# Fitting a helical minibinder to a C1q domain

A β-sheet poses an awkward chemical problem for a helical binder. Greasy side chains lie among hydroxyl groups and exposed backbone, and covering the former risks depriving the latter of water without supplying a new hydrogen-bond partner. Our example was such a surface, on a C1q domain-containing protein from Aldrovandia affinis.

The target sequence: MRGLVLLCLFVIVLGSSEWSDWPKPEESVQESDPKPGNPHRSVFSAVLSDDPTCFRPHQVDDVVRYTNILVNEGNGYNESSGVFRAPLQGLYSLAVTVYTMAGRGGHFCATLQKNGVVLASTTGDSASLAVAVYLKVGDKVSVFLHPGCMLCTTQNTFTGFLLYADD

The 67-residue starting minibinder: DKIKGAQILFQAFNAVLNTSPEEAEKILKQIESLMKELYKEDPDDSITKVMKAQLKNAKIVLKIKLQ

Backbone model:
């Protein structure tokens, strides 16, 4: 008999503030003009439209177009194509959140791709990807969705930023 | 170097999310603490805003896994 005592003291004190006490980006009155560009920054964050129209590819994997841009410093992200094109060479942090209808286990839903090569896939229950990847100037990164999946909400996000620039 | 620390913690969160949601929750709390400090330092920084959005979505996914 294994003497494993389940120490179930999962004490989550619900006294901490919810996310609602953080300022929301869209409520800022100061987002009219981008600041003078820092030539060494590349930062993007985009979310799926809050339009009730869902995205589902027809018969083959297709690129997700995140049309609601929150940040696009360095102008690397193109909402019409859904593609991030690296404006600077270096190590990038890239993240994808996939929120779909409840699916069957064992199915992957989305892939993060660099120049058509898969970097990471959602697996089974996973709804989030975060990778660090080296990109050269002009490298293209995008999210592809499998036709078995459908994205409907602004909880579906594609974000990234340059961690370390090359000299 | 809180941004680099947060990135590493997000990778750790994703690595354990499916096998140990309870450990993922502990990691998420560490991320939240770092992000609140970064937010105090510069609430208008675009990297901080991006990571805050990542944190919000990670909490939603974790809540599903803990059910």
């Amino acid at each position: 008999m294994r003497g494993l005592v389940l120490l179930c003291l999962f004490v989550i004190v619900l006294g901490s503030s919810e996310w609602s006490d953080w300022p929301k980006p869209e409520e800022s009155v100061q987002e009219s003009d981008p600041k003078p560009g820092n030539p060494h920054r590349s930062v993007f964050s985009a979310v799926l439209s809050d339009d009730p129209t869902c995205f589902r590819p027809h018969q083959v994997d297709d690129v997700v177009r995140y049309t609601n841009i929150l940040v696009n410093e360095g102008n690397g992200y193109n909402e019409s194509s859904g593609v991030f094109r690296a404006p600077l060479q270096g190590l990038y942090s890239l993240a994808v959140t996939v929120y779909t209808m409840a699916g069957r286990g064992g199915h992957f839903c989305a892939t993060l791709q660099k120049n058509g090569v898969v970097l990471a896939s959602t697996t089974g229950d996973s709804a989030s990807l975060a990778v660090a990847v080296y990109l050269k100037v002009g490298d293209k990164v995008s999210v592809f969705l499998h036709p078995g999946c459908m994205l409907c909400t602004t909880q579906n996000t594609f974000t990234g930023f340059l961690l370390y620039a090359d000299d | 170097d809180k941004i680099k620390g947060a990135q590493i913690l997000f990778q750790a969160f994703n690595a354990v999310l499916n096998t140990s949601p309870e450990e993922a929750e502990k990691i998420l709390k560490q991320i939240e603490s770092l992000m609140k400090e970064l937010y105090k330092e510069d609430p208008d920084d675009s990297i901080t805003k991006v990571m805050k959005a990542q944190l919000k979505n990670a909490k939603i996914v974790l809540k599903i896994k803990l059910q």

Every structure and outcome here was computed, and none was tested by experiment.

At the start, the binder's first and third helices lay across the target's strands, while the second met the region around target Trp22. In each round a script mutated the best binder so far, which we will call the reference, and the variant was compared with it.

## 1. Lys4Ala/Lys40Arg/Ile60Gly

This opening trio ranked better than the starting design and became the reference. In helix 3, Ile60 had rested against target Tyr99 and Gln155. With glycine there, the backbone of binder residues 60 and 61 hydrogen-bonded to Tyr99, so removing the side chain may have allowed a closer approach.

In helix 1, Ala4 gave up the lysine's hydrogen bond to target Tyr164, but binder Asp1 picked one up, and binder Gln7 reached the backbone of target Val131. Position 40 had no lasting contact either way. The credit belonged to the three mutations jointly.

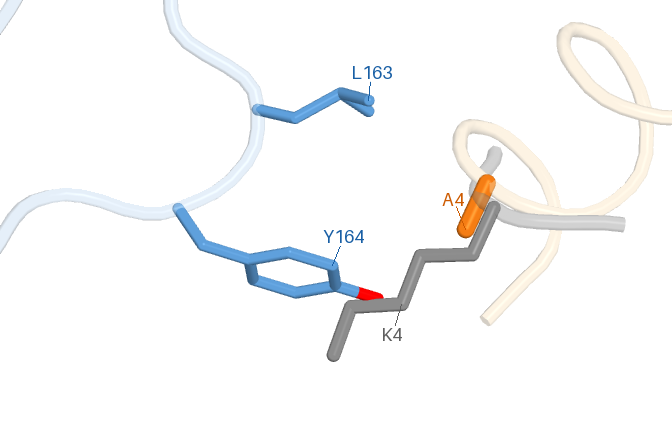
Lys4Ala beside target Leu163 and Tyr164, with the old side chain in gray, the new one in orange and the target's residues in blue. Each close-up shows one of several predicted models, with close polar atoms joined by dashes; the discussion ignores those that don't recur across predictions.

## 2. Gln7Phe

Predicted binding was far weaker with Gln7Phe, and the reference stood. The glutamine had hydrogen-bonded to target Ser93 and the Val131 backbone, whereas the variant could not be placed reliably. A rigid ring offers neither bond and needs more room, and either could have mattered.

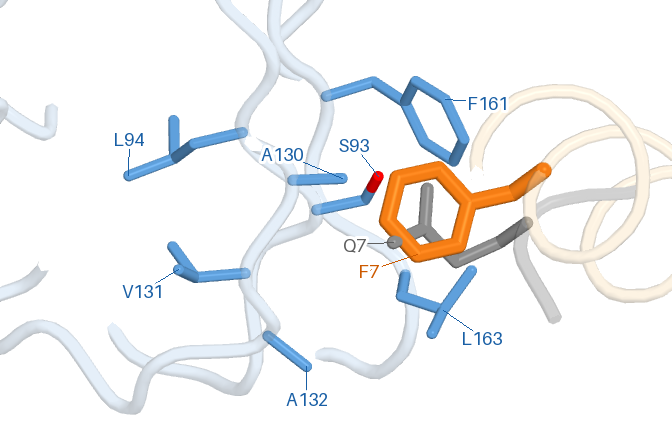
Gln7Phe among target Ser93, Ala130, Val131, Phe161 and Leu163.

## 3. Gln7Phe/Asn14Glu/Gly60Ile

In this combination the design ranked worse and was dropped. Phe7 now found a place against target Ser93, Val131, Ala132 and Leu163, but without the glutamine's hydrogen bonds. Glu14, also in helix 1, still bonded to target Ser128 but lost the asparagine's bond to its backbone. Ile60 traded the backbone bond to target Tyr99 for side-chain contact. That general retreat from backbone hydrogen bonding may have been costly.

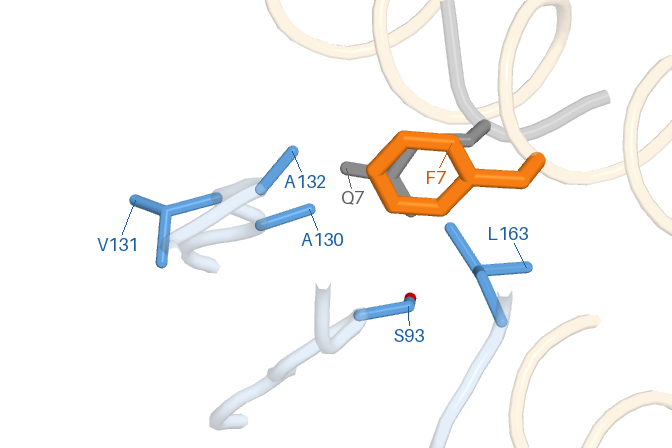
Gln7Phe with target Ser93, Val131, Ala132 and Leu163.

## 4. Ile47Ala/Gln54His

These helix 3 mutations made a poorer predicted binder, which was set aside. Ile47 had filled the space by target Arg41, Val43 and Phe161, and Gln54 had leaned on target Ala95. The variant's position was uncertain. Alanine would plausibly leave that hydrophobic patch underfilled, though the histidine could also have been responsible.

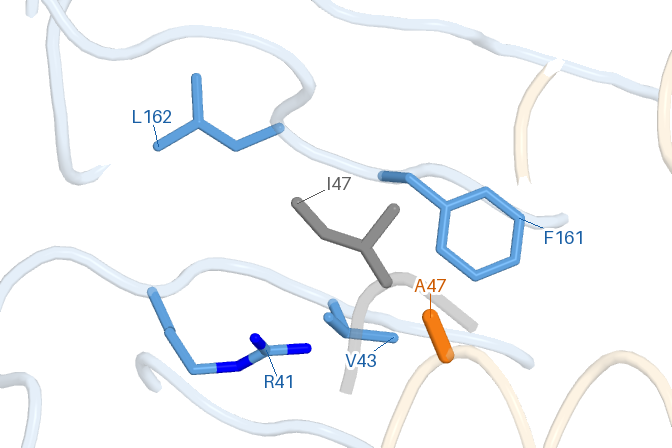
Ile47Ala near target Arg41, Val43, Phe161 and Leu162.

## 5. Val50Ala

With Val50Ala the ranking was essentially unchanged, so we kept the reference. The valine, in helix 3, had sat against target Val43, Val71 and Thr159. Alanine only grazed them, while binder Val61 gained contact with target Ser126. Evidently a side chain could sit in the interface without its full bulk being needed.

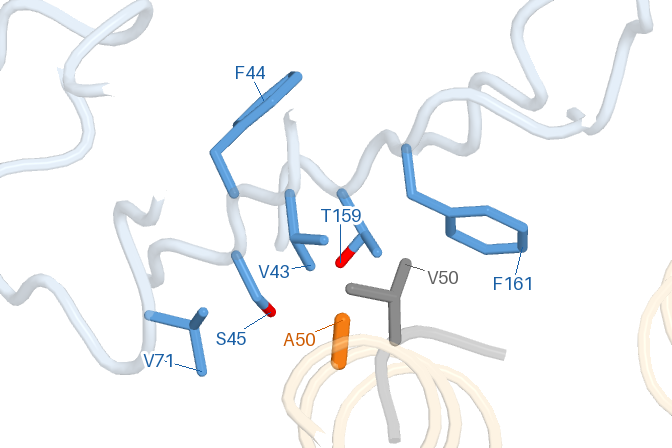
Val50Ala facing target Val43, Ser45, Val71 and Thr159.

## 6. Ser46Ile/Val50Ile

The pair of isoleucines weakened predicted binding and was not kept. Ser46, at the start of helix 3, had hydrogen-bonded to target Glu73. Ile46 lay against target Val43 and Val71 without that bond, and Ile50 met target Ser45, Val71 and Thr159. Added hydrocarbon perhaps failed to repay the loss of a partner for the carboxylate, although crowding at position 50 was also possible.

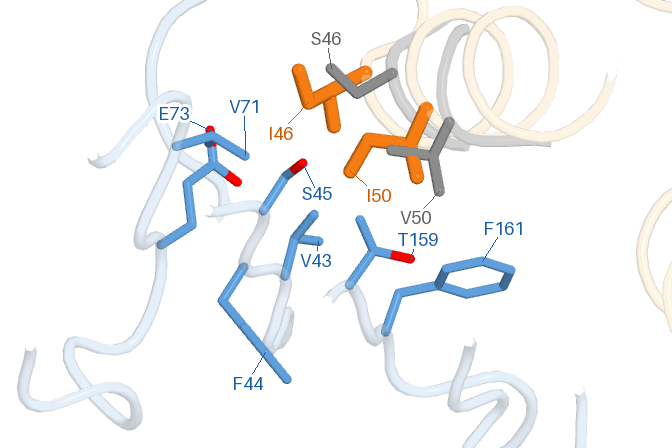
Ser46Ile and Val50Ile beside target Val43, Ser45, Val71, Glu73 and Thr159.

## 7. Lys52Ile/Ile64His

Together these helix 3 mutations ranked better, giving us a new reference. Like the lysine before it, Ile52 lay against target Trp22, and an uncharged, branched side chain may have suited the indole better. His64 gave up the isoleucine's contact with target Tyr99 and merely brushed Ser126. The contacts did not clearly explain the gain.

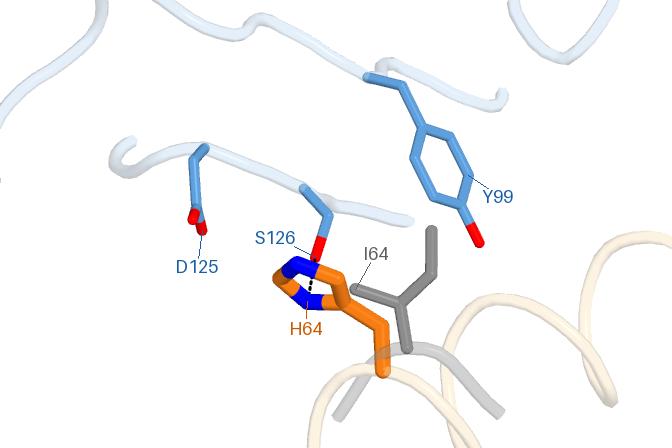
Ile64His near target Tyr99, Asp125 and Ser126.

## 8. Asp1Ser/Gln11His/Glu41Gln

The result was a much poorer predicted binder, and it was discarded. In the reference, Asp1 had only skimmed target Tyr164, Gln11 in helix 1 had rested on target Ala130, and Glu41 in helix 2 had no regular partner. No dependable arrangement emerged for the variant. A stiff imidazole may have fitted poorly over Ala130, but the binder had also lost two negative charges.

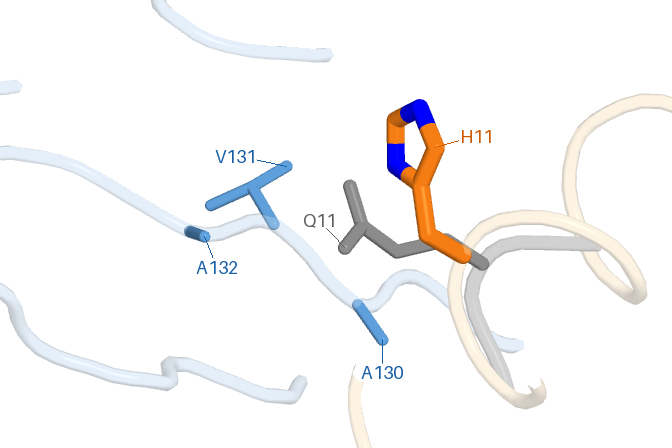
Gln11His over target Ala130, Val131 and Ala132.

## 9. Arg40His/Val50Asn/Met51Arg

Predicted binding fell sharply with these three, and the reference stayed. Arg40 had made no consistent contact, but in helix 3 Val50 had touched target Thr159 and Met51 had covered target Phe161. The variant had no trustworthy placement. Since alanine had been tolerated at 50, the likelier trouble was putting an amide and a charge into a largely nonpolar region, where both would be costly to strip of water.

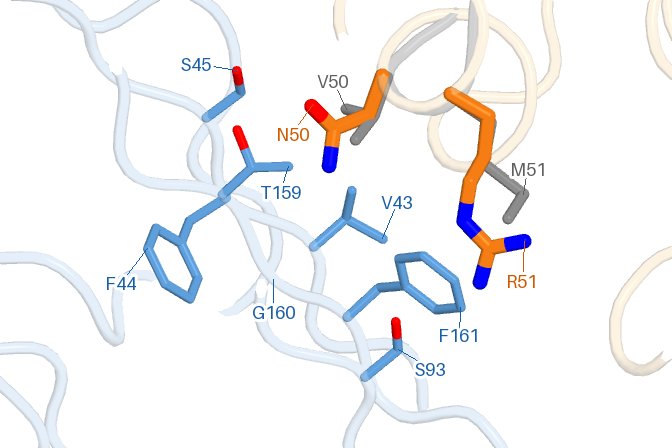
Val50Asn and Met51Arg, with the variant laid onto the earlier design's pose, near target Val43, Ser45, Thr159 and Phe161.

## 10. Asn14Ser

On its own, Asn14Ser strengthened predicted binding and was carried forward. The asparagine had bonded to both the side chain and backbone of target Ser128, and touched Leu129. Serine retained just the backbone bond, while neighboring binder Phe13 came against Ser128. A shorter donor may have let helix 1 settle more comfortably on the strand. The gain came despite binder Glu32 now lying near the like charge of target Asp21.

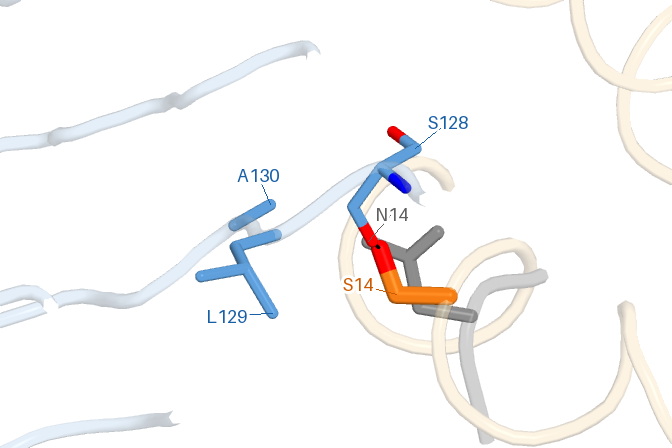
Asn14Ser alongside target Ser128, Leu129 and Ala130.

## 11. Phe10Gln/Gln11Val

This helix 1 pair ranked far worse and was rejected. Position 10 touched target Ala130 only lightly before and after, and Val11 met Ala130 and Val131 as the glutamine had. Binder Gln54 even gained a hydrogen bond to target Thr159. Nothing in these contacts accounted for so large a drop.

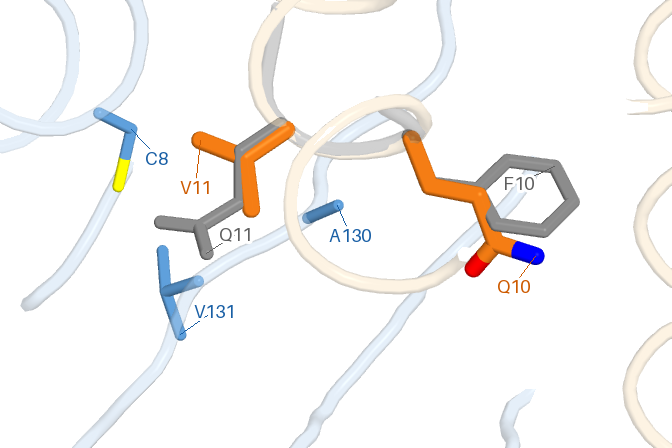
Phe10Gln and Gln11Val, with the old binder laid onto the new pose, near target Ala130 and Val131.

## 12. Gln7Ala/Asp44Gln/Met51Leu

The variant ranked about level with the reference, which we retained. Ala7 lost the hydrogen bonds to target Ser93 and Val131. Leu51 covered target Phe161 as methionine had, and Gln44, in the loop before helix 3, came faintly into contact with target Glu31.

This put rounds 2 and 3 in a different light. Unless the other mutations compensated, Gln7's bonds were dispensable, and phenylalanine's bulk was the likelier problem.

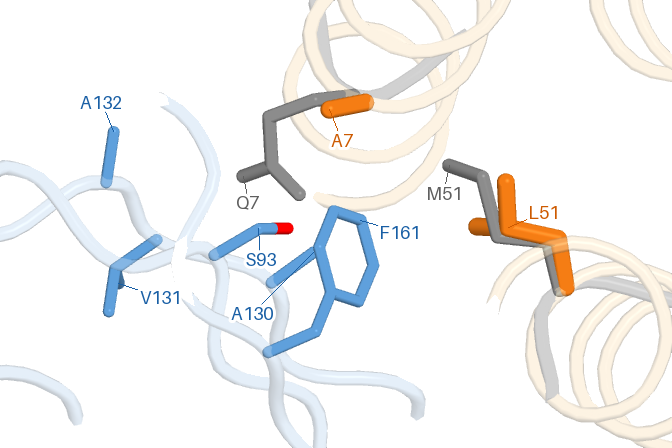
Gln7Ala and Met51Leu with target Ser93, Val131 and Phe161.

## 13. Phe10Gln

Tried alone, Phe10Gln gave weaker predicted binding and was not adopted. Neither side chain did more than graze the target around Ala130. Yet binder Gln7 lost its bond to target Ser93, and binder Gln54 left target Ala95 and bonded to Thr159. The ring may have helped hold the binder's helices in position. The milder loss than in round 11 suggested that Gln11Val had added to the damage there.

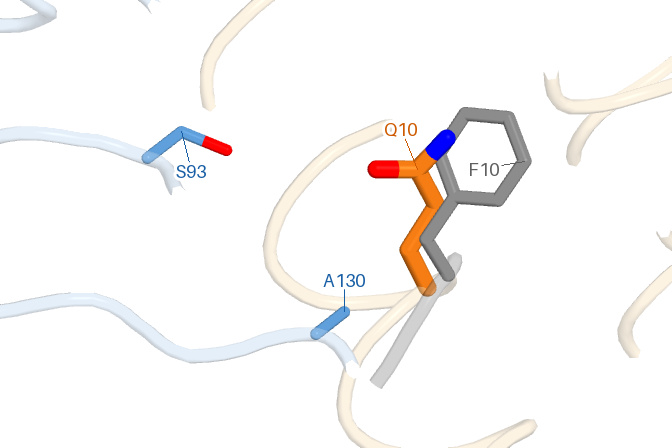
Phe10Gln near target Ser93 and Ala130.

## 14. Asp44Gln/Gln54Asn/Ala58Phe

Here we obtained a better predicted binder, and it took over as the reference. Ala58, in helix 3, had made no sustained contact, whereas Phe58 spread across target Ala95, Ser128 and Ala130. Such small residues plausibly left room for a ring. Asn54 exchanged the glutamine's contact with Ala95 for a hydrogen bond to target Thr159, and Gln44 only brushed target Gln30.

The ring was an attractive explanation, especially as a bond to Thr159 had also appeared in the losses of rounds 11 and 13, but it was never tested alone.

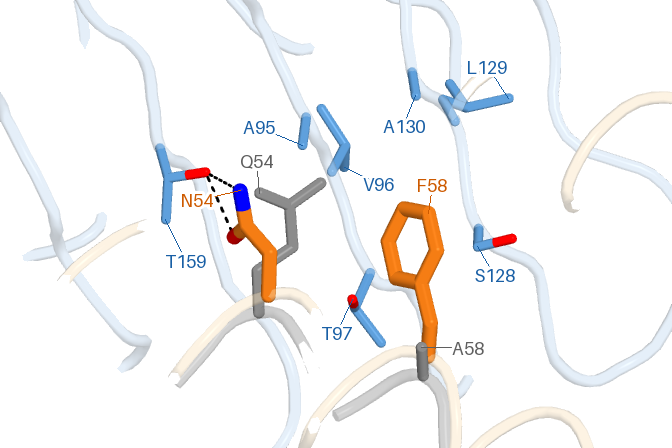
Gln54Asn and Ala58Phe against target Ala95, Ser128, Ala130 and Thr159.

## 15. Asp45Lys

The charge reversal ranked worse, leaving the reference in place. From the loop before helix 3, Asp45 had formed a salt bridge with target Arg41, and lysine found no stable partner. Binder Ile3 also lost target Phe161, and binder Ile47 lost Arg41 and Val43. The ion pair seemed to have anchored the hydrophobic contacts around it.

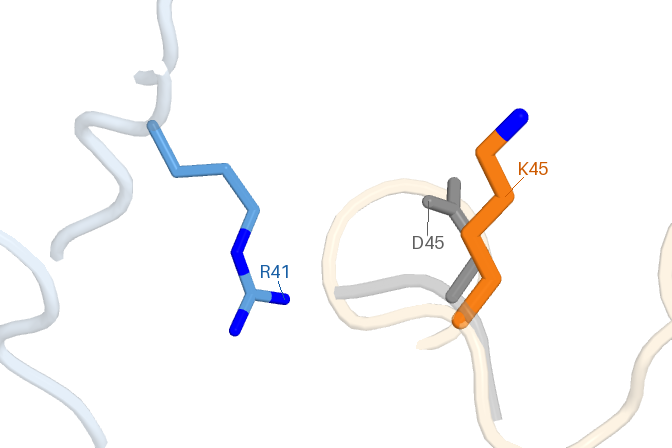
Asp45Lys beside target Arg41.

## 16. Lys36His/Arg40Glu/Lys65Pro

These mutations left predicted binding far weaker and were abandoned. In helix 2, Lys36 had paired with target Asp21 and lain along Trp22 and Pro23, which Arg40 also touched. Near the end of helix 3, Lys65 had bonded to the backbone of target Ser126.

None of the replacements held a contact, and the binder shifted on the target. Losing positive charge near Asp21 and putting proline into a helix were both plausible causes.

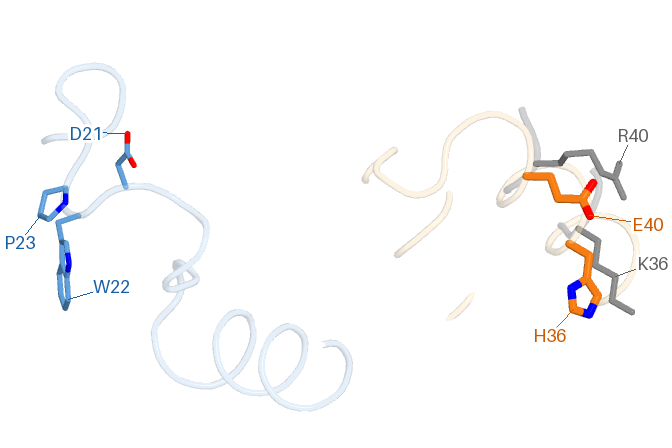
Lys36His and Arg40Glu near target Asp21, Trp22 and Pro23.

## 17. Asp1Asn/Ile47Phe/Ile52Leu

This set ranked far below the reference and went no further. Asp1 had bonded to target Tyr164, Ile47 had nestled among target Arg41, Val43 and Phe161, and Ile52 had touched target Trp22. The prediction settled on no credible complex. Alongside round 4, this hinted that position 47 needed a medium-sized side chain, though other mutations accompanied both tests.

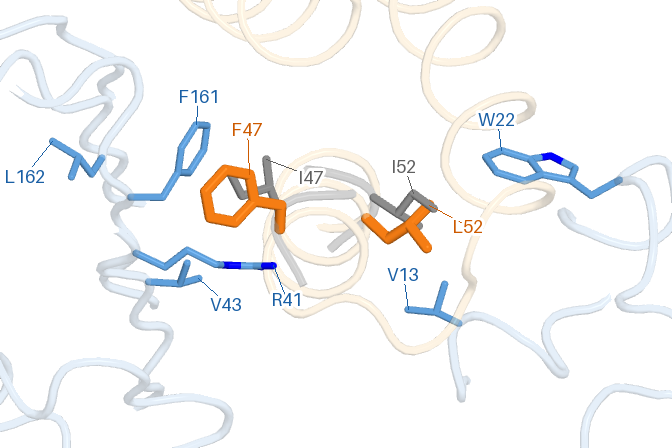
Ile47Phe and Ile52Leu with target Trp22, Arg41, Val43 and Phe161.

## 18. Ala53Phe

Ala53Phe made a better predicted binder and became the reference. The alanine, in helix 3, had no persistent contact, but the ring reached target Val47, Leu70, Thr157 and Thr159. Aliphatic side chains and threonine methyl groups suit a phenyl ring, so covering this patch probably drove the gain. Binder Leu55 and Lys59 lost contact with target Trp19, and binder Glu32 was no longer close to target Asp21.

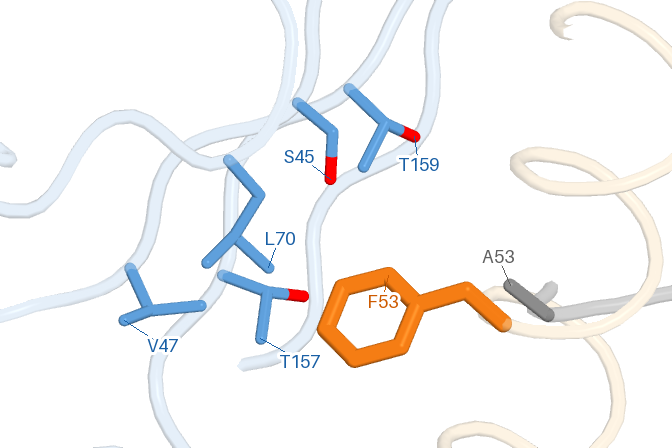
Ala53Phe among target Val47, Leu70, Thr157 and Thr159.

## What this target wanted from a binder

The design from round 18 was the best overall. It ranked far better than the start, with a confidently predicted interface, and carried the mutations of rounds 1, 7, 10, 14 and 18.

Its sequence: DKIAGAQILFQAFSAVLNTSPEEAEKILKQIESLMKELYREDPQDSITKVMIFNLKNFKGVLKHKLQ

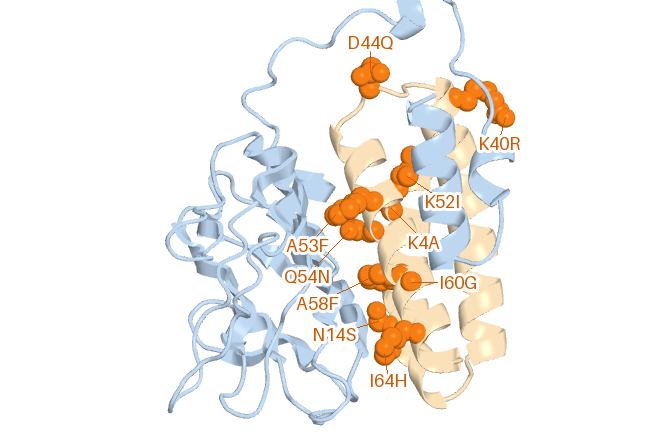
The final complex, with the target in pale blue, the binder in pale orange and the side chains that differ from the start as orange spheres.

The predictions favored a helix 3 that covered the sheet with well-sized nonpolar groups. Binder Phe53, by target Val47 and Leu70, had the most direct support, while Phe58, over target Ala95, Ser128 and Ala130, arrived as part of a successful trio. Around target Phe161, the preference appeared to be isoleucine at binder position 47 and methionine or leucine at 51, with valine or alanine nearby at 50. Binder Ile52 and helix 2 held target Trp22.

Around that core, the models favored compact polar partners. Binder Asp45 facing target Arg41 and Ser14 facing the target Ser128 backbone were each supported by a single mutation. Evidence from combinations pointed to binder Ser46 for target Glu73, Asn54 for target Thr159, and Gly60 for backbone bonding to target Tyr99.

The predictions argued against a bulky ring at binder position 7, a positive charge at 45, and replacing Phe10 with glutamine, even though that ring hardly met the target. More tentatively, they disfavored polar or charged groups at 50 and 51, a much smaller or larger residue at 47, and proline in helix 3. Aromatic rings were favored where an alanine had left target surface uncovered, and fared poorly where a side chain already filled the space.